Fitting a nanobody to a mixed hydrophobic and charged site

This site, on a calcium binding protein from Actinomycetes, puts exposed leucine, valine, isoleucine and proline side chains next to aspartates and arginines. A binder has to cover the greasy part without stripping water from charges it cannot pair. The structures and binding outcomes described here were all computed, not measured.

Target sequence: MASTGSAALEAMIEEATVDTDDYDDERAGLFNMIEEHLAVPFTTTVLGVEVTVRKIDLTADSIVAVCTRGHHRQKIDLLDLPLPTPAPDGAGWIDAYRHWAGR

Starting nanobody: QVQLQESGGGLVQAGGSLRLSCAASAANVTFGAMGWYRQAPGKERAAAAAALRNGATFAADSVKGRFTISRDNAKNTVYLQMNSLKPEDTAVYYCAALDARPAVKEYWGQGTQVTVSS

Numbering is sequential along each chain, not an antibody scheme. In the starting model, the nanobody's Ala33, Tyr37, Ala50, Leu98 and Glu106 surrounded target Leu47. Its CDR2 loop lay along target Gln74 to Ile76, while its Arg53 and Arg101 formed salt bridges with target Asp80. Each candidate was made from the best design so far, initially this one.

The first candidate changed Leu52 to Glu in CDR2, where the leucine had rested against target Ile76. Against the starting design, this was predicted to leave a far poorer binder. No reliable pose emerged, so the new contacts were unknown. A carboxylate beside a hydrophobic side chain would probably lose water with little in return.

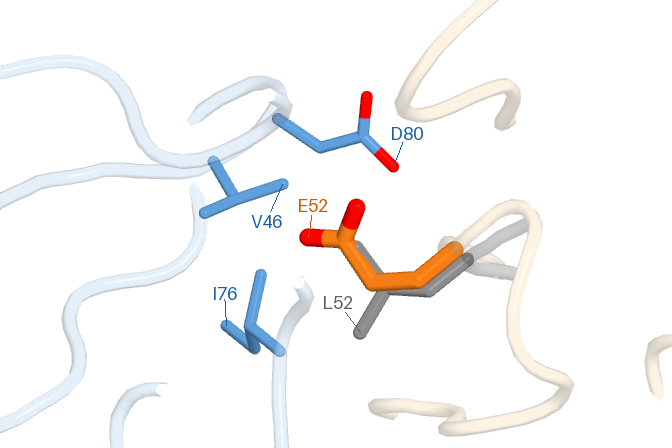
Leu52 to Glu, overlaid on the earlier pose, with the old side chain gray, the new one orange, and target Val46, Ile76 and Asp80 blue. Dashes in these pictures mark polar contacts in a single prediction; the text follows the consensus of the predictions, so the two can differ.

Next came Gly32 to Tyr and Ala33 to Val in CDR1, with Leu98 to Val in CDR3. Gly32 had grazed target Asp80, Ala33 and Leu98 had both met target Leu47, and Leu98 had also reached target Pro82. The prediction was that these edits may render the nanobody far less potent at binding. It could not be placed with confidence. Crowding in CDR1 or lost reach in CDR3 could each have been responsible.

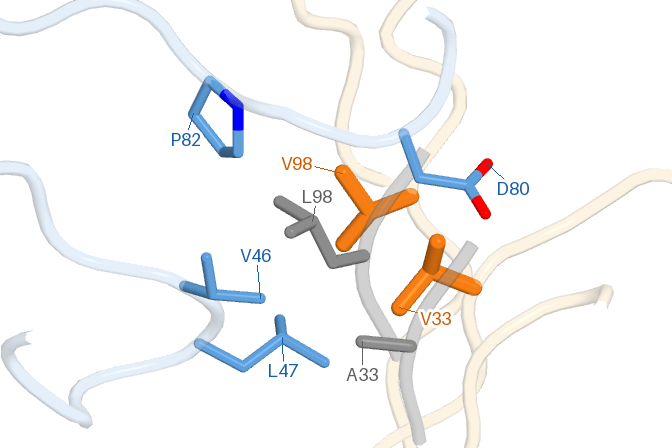
Leu98 to Val and Ala33 to Val, with target Val46, Leu47, Asp80 and Pro82.

Another candidate combined Gly35 to Met in CDR1 with Arg53 to Gly and Ala56 to Thr in CDR2. The old residues had, respectively, brushed target Leu47, paired with Asp80 and leaned on Gln74. The predicted effect on affinity was strongly detrimental, and the binding geometry was uncertain. Removing a salt bridge and adding bulk near target Leu47 were both plausible causes.

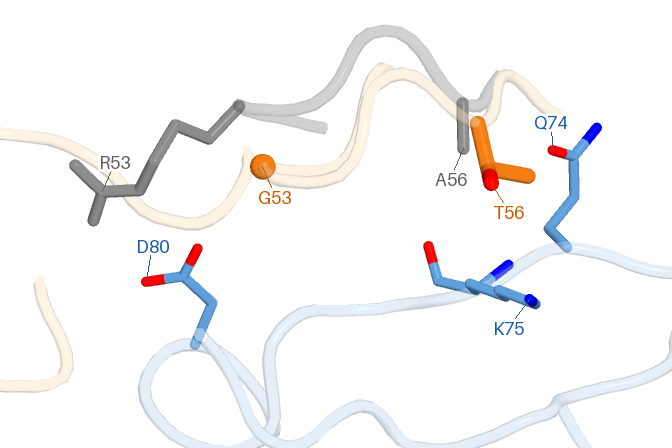
Ala56 to Thr and Arg53 to Gly, overlaid on the earlier pose, with target Gln74, Lys75 and Asp80.

Arg53 to Leu and Ala56 to Leu again replaced the partners of target Asp80 and Gln74. By the model's reckoning, this variant was a much weaker binder than the starting design, with no dependable pose. Leucine cannot form a salt bridge, and it may also have been too large for position 56.

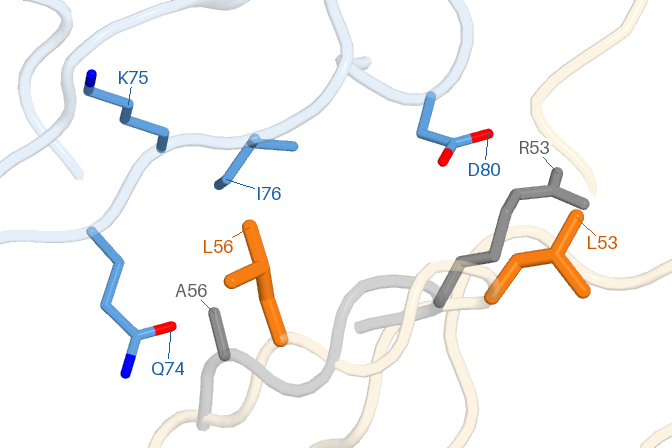
Ala56 to Leu and Arg53 to Leu, with target Gln74, Lys75, Ile76 and Asp80.

Gly32 to Ala came with Thr57 to Ala in CDR2. The old residues had made only glancing contact with target Asp80 and Gln74, respectively. Against the starting design, the pair was predicted to give a better binder, and both edits were carried forward. Ala32 now sat against Asp80, while Ala57 still hardly reached Gln74. Binder Asn54 lost a hydrogen bond to the target's Lys75 backbone, and binder Phe58 lost contact with Ile76. The added methyl at position 32 may have filled a gap or steadied the loop, though neither edit was tested alone.

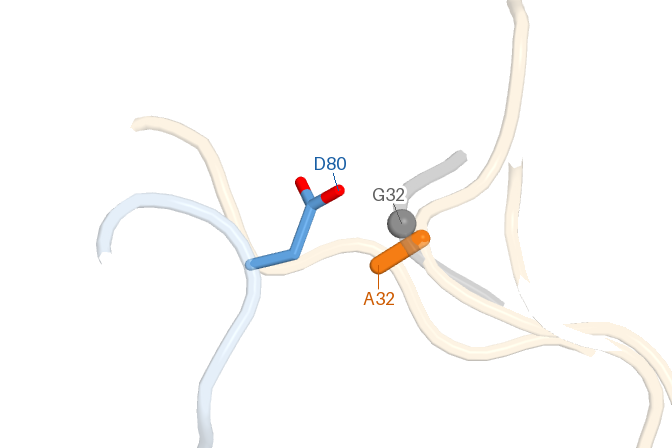
Gly32 to Ala, with target Asp80.

Ala32 to Ser then altered that contact with target Asp80. The calculation suggested this may leave the nanobody about as potent at binding as the best design so far, so alanine stayed. Serine kept the contact and added a hydrogen bond to Asp80, and binder Asn54 regained its bond to Lys75. The new bond perhaps only repaid the cost of taking both polar groups away from water.

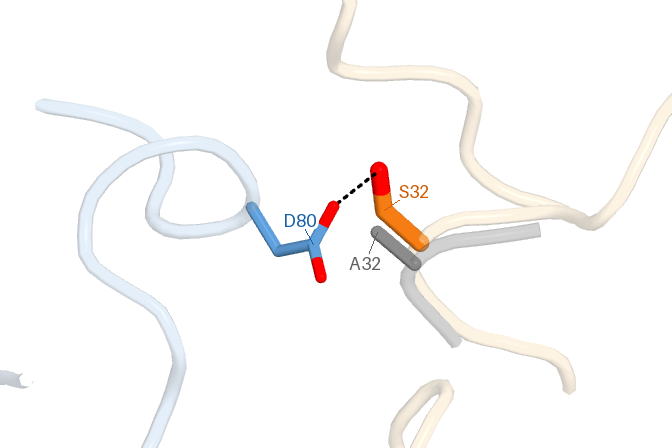
Ala32 to Ser, with target Asp80.

Ala57 to Glu changed a residue that had just skimmed target Gln74. Essentially no effect on affinity was expected, and the edit was not kept. Glu57 hydrogen-bonded through its backbone to target His72, and binder residues 52 to 54 gained contacts. Meanwhile, binder Arg101 lost the salt bridges it had by then with both target Asp77 and Asp80. Either gains and losses cancelled or those bridges were worth little.

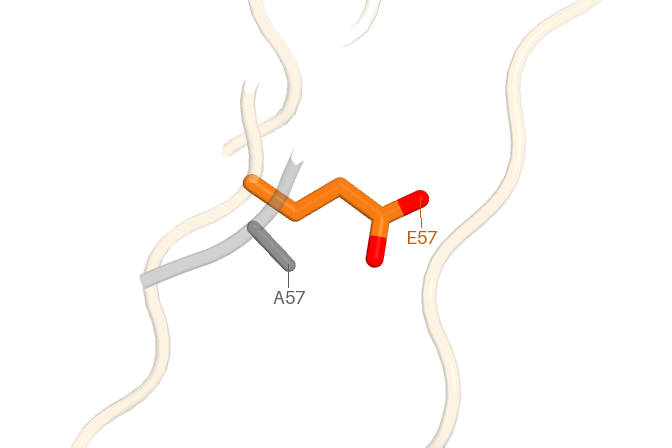
Ala57 to Glu, with no target residue near enough to be drawn.

Arg101 to Ser, in CDR3, replaced the residue that bridged to target Asp77 and Asp80 and lay against Leu79. The model rated this variant a stronger binder than the best design so far, and it was carried forward. Ser101 contacted target Arg98 and hydrogen-bonded to the backbone of target Arg103. Binder Ala50 and Leu52 settled onto target Val46, and binder Arg53 onto Asp80. A long cation near two target arginines may have been a mixed blessing, and removing it perhaps allowed closer seating.

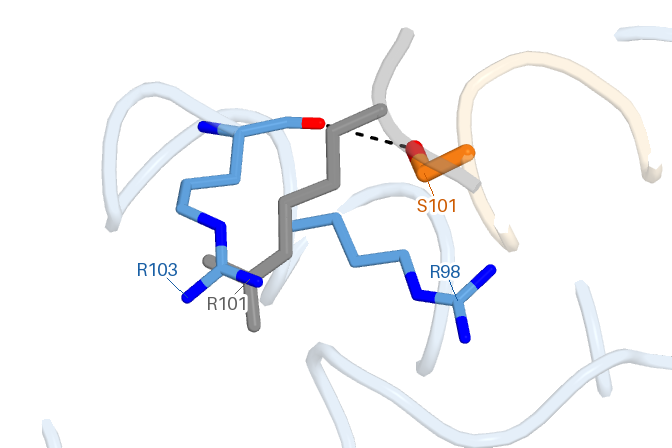
Arg101 to Ser, with the old binder overlaid on the new pose beside target Arg98 and Arg103.

Gly35 to Pro, Arg53 to Gln and Ala59 to Thr were tried together. Gly35 had lightly touched target Leu47, Arg53 had paired with target Asp80 close to the like charge of Arg103, and the Ala59 backbone in CDR2 had hydrogen-bonded to target Arg69. Against the best design so far, the edits were predicted to leave a far poorer binder. No trustworthy complex resulted. Proline may have distorted its strand, and glutamine could not supply the lost charge.

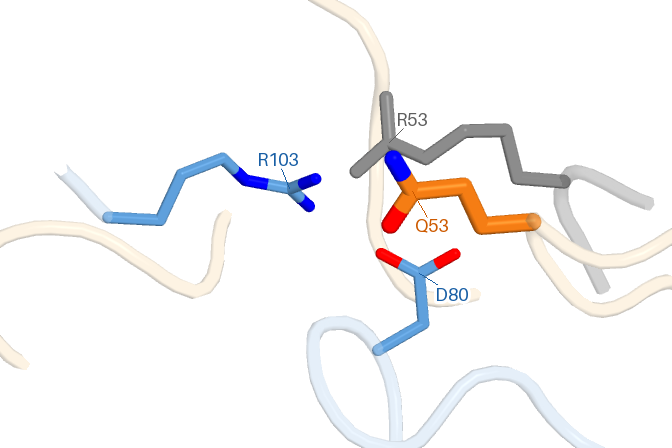
Arg53 to Gln, overlaid on the earlier pose, with target Asp80 and Arg103.

The next candidate carried Ala32 to Ser, Met34 to Leu and Leu98 to Met. Ala32 had rested on target Asp80, Met34 in CDR1 had scarcely met target Leu47, and Leu98 had covered target Leu47 and Pro82. According to the model, these edits may render the nanobody more potent at binding, and all three were carried forward. Ser32 added a hydrogen bond to Asp80, while Leu34 and Met98 kept their predecessors' partners. Target His72 exchanged contact with binder Lys64 for contact with Phe58 and a hydrogen bond to the Ala57 backbone. Flexible methionine may have fitted the hydrophobic patch better, but the contacts did not single out a cause.

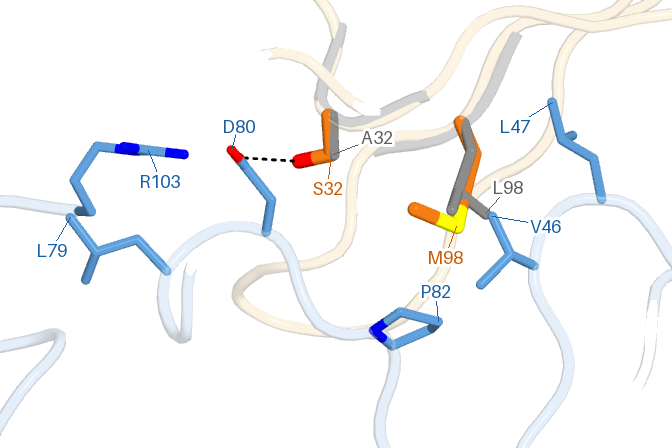
Leu98 to Met and Ala32 to Ser, with target residues including Leu47, Asp80 and Pro82.

Leu52 to Met changed the side chain lying across target Val46 and Ile76. No real effect on affinity was expected, so leucine stayed. Methionine kept both partners and also reached Asp80. Target His72 returned to binder Lys64, and binder Ser101 lost contact with target Arg98. Unlike glutamate, methionine presumably preserved the nonpolar cover that suited this spot.

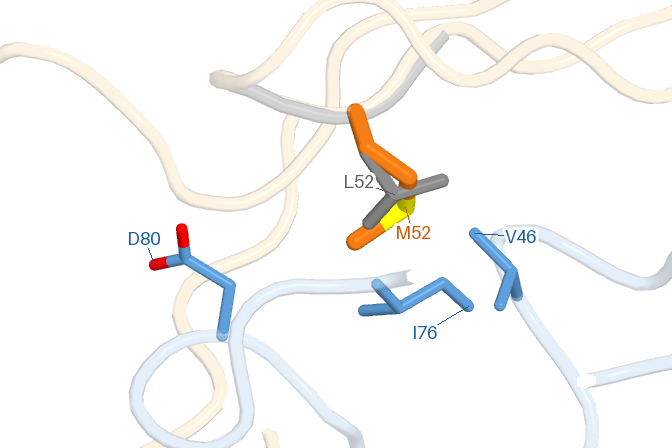
Leu52 to Met, with target Val46, Ile76 and Asp80.

Phe58 to Asp replaced a CDR2 ring that touched target Val49, Val51, Arg69, His72, Gln74 and Ile76. By the model's reckoning, the variant was a far weaker binder than the best design so far. Its placement was unresolved. A short carboxylate probably could not cover this broad, partly hydrophobic surface, even with an arginine nearby.

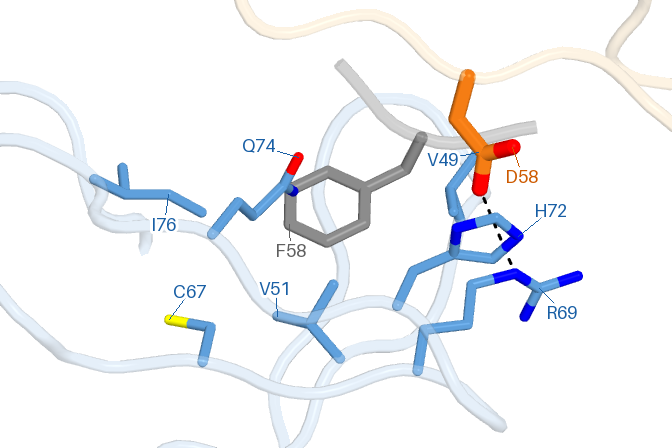
Phe58 to Asp, with target residues including Val49, Val51, Arg69 and Ile76.

Ala57 to Lys changed a residue whose backbone hydrogen-bonded to target His72. The edit was predicted to leave binding about unchanged, and it was not kept. The Lys57 backbone bonded to target Gln74 instead. Since either charge had performed like alanine here, the side chain probably contributed little to the interface.

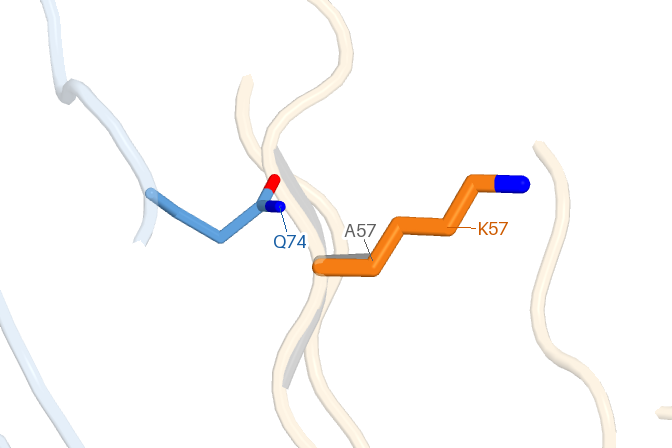
Ala57 to Lys, with target Gln74.

Ser32 to Gly, Gly35 to Asp and Arg53 to Ser followed. Ser32 and Arg53 had both engaged target Asp80, and Gly35 had sat at the fringe of target Leu47. The prediction was that the combination may render the nanobody much less potent at binding. No convincing pose was found. Taking two partners from Asp80, placing a charge beside Leu47, or both, could explain it.

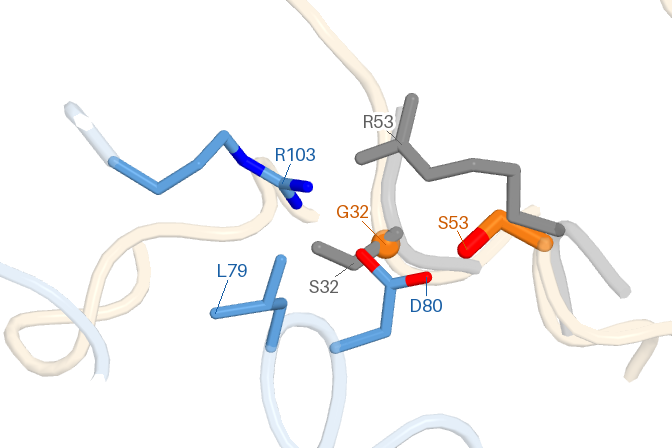
Ser32 to Gly and Arg53 to Ser, overlaid on the earlier pose, with target Leu79, Asp80 and Arg103.

Ser32 to Ala removed the hydroxyl that hydrogen-bonded to target Asp80. No appreciable effect on affinity was expected, so serine stayed. Alanine still sat against Asp80. This suggested that the earlier three-edit gain had come from Met34 to Leu, Leu98 to Met, or both.

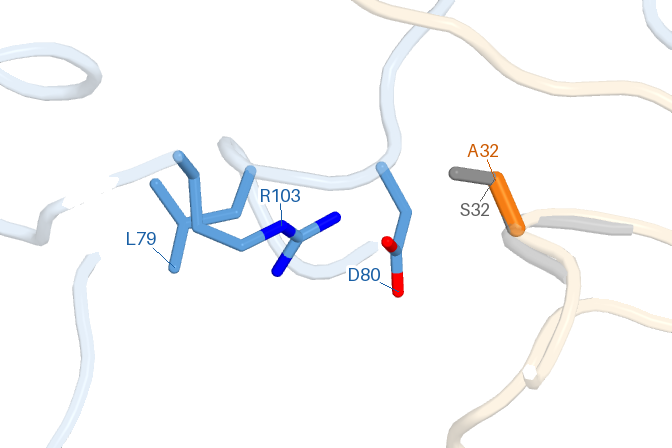
Ser32 to Ala, with target Leu79, Asp80 and Arg103.

Gly35 to Ser was paired with Ala100 to Val in CDR3. The glycine had grazed target Leu47, and the alanine had pressed against target Asp80. The model judged this variant a far weaker binder than the best design so far and could not position it reliably. Even modest extra bulk may have been too much at one or both positions.

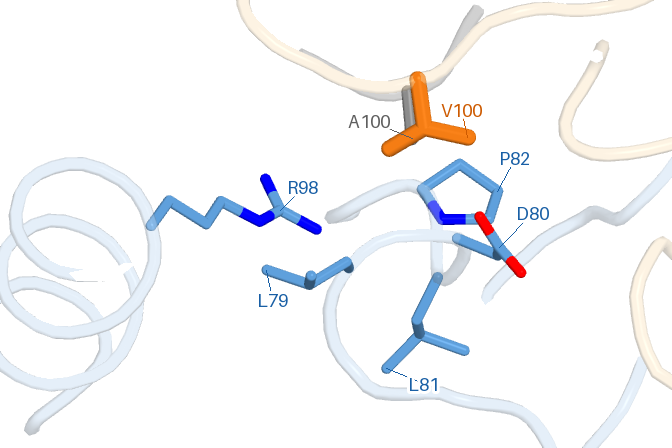
Ala100 to Val, with target residues including Leu79, Asp80, Pro82 and Arg98.

Gly55 to His in CDR2 came with Ser101 to Trp. Gly55 had hardly reached target Gln74, while Ser101 had touched target Arg98 and bonded to the Arg103 backbone. Against the best design so far, the pair was predicted to leave binding about the same, and neither edit was kept. His55 remained peripheral, and Trp101 kept serine's interactions while also lying against Arg103. There was apparently room for the ring, but little net reward.

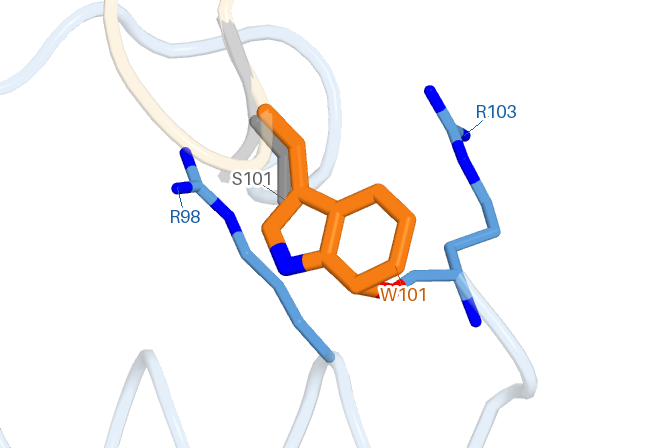
Ser101 to Trp, with target Arg98 and Arg103.

The best design overall carried Gly32 to Ser, Met34 to Leu, Thr57 to Ala, Leu98 to Met and Arg101 to Ser. It was predicted to bind far better than the start, with a confidently modelled interface.

Final nanobody: QVQLQESGGGLVQAGGSLRLSCAASAANVTFSALGWYRQAPGKERAAAAAALRNGAAFAADSVKGRFTISRDNAKNTVYLQMNSLKPEDTAVYYCAAMDASPAVKEYWGQGTQVTVSS

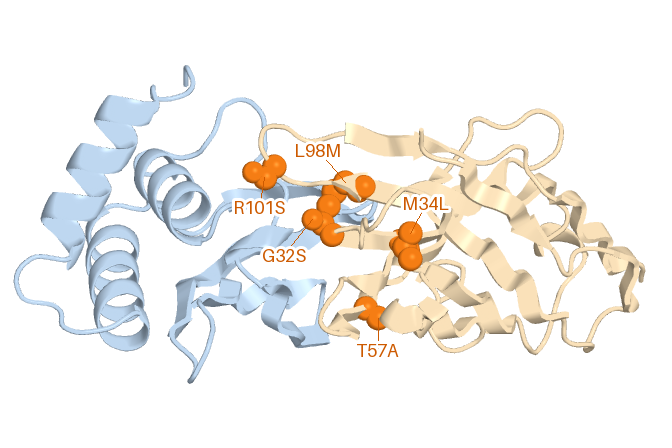
The whole final complex, with the target pale blue, the binder pale orange and the side chains that differ from the start as orange spheres.

The predictions favored nonpolar cover for the target's hydrophobic patch. On the binder, that meant phenylalanine at 58 and leucine or methionine at 52, with no acid at either. They also favored Met98, over target Leu47 and Pro82, in combination with Leu34. The binder's framework contributed too, with Tyr37 hydrogen-bonding to the backbone of target Leu47 and Gly48 and Asp61 pairing with target Arg69, although neither was varied.

Around target Asp80, the favored binders had alanine or serine at 32, arginine at 53 and alanine at 100. At 101, serine was preferred to arginine despite the lost salt bridges, and tryptophan appeared tolerable. Position 57 worked through its backbone and accepted alanine or either charge. Every candidate that replaced binder Gly35 or Arg53, or enlarged Ala33 or Ala100, was predicted to bind far worse. Those edits always came with others, so individual blame remained uncertain, but the predictions favored leaving all four residues alone.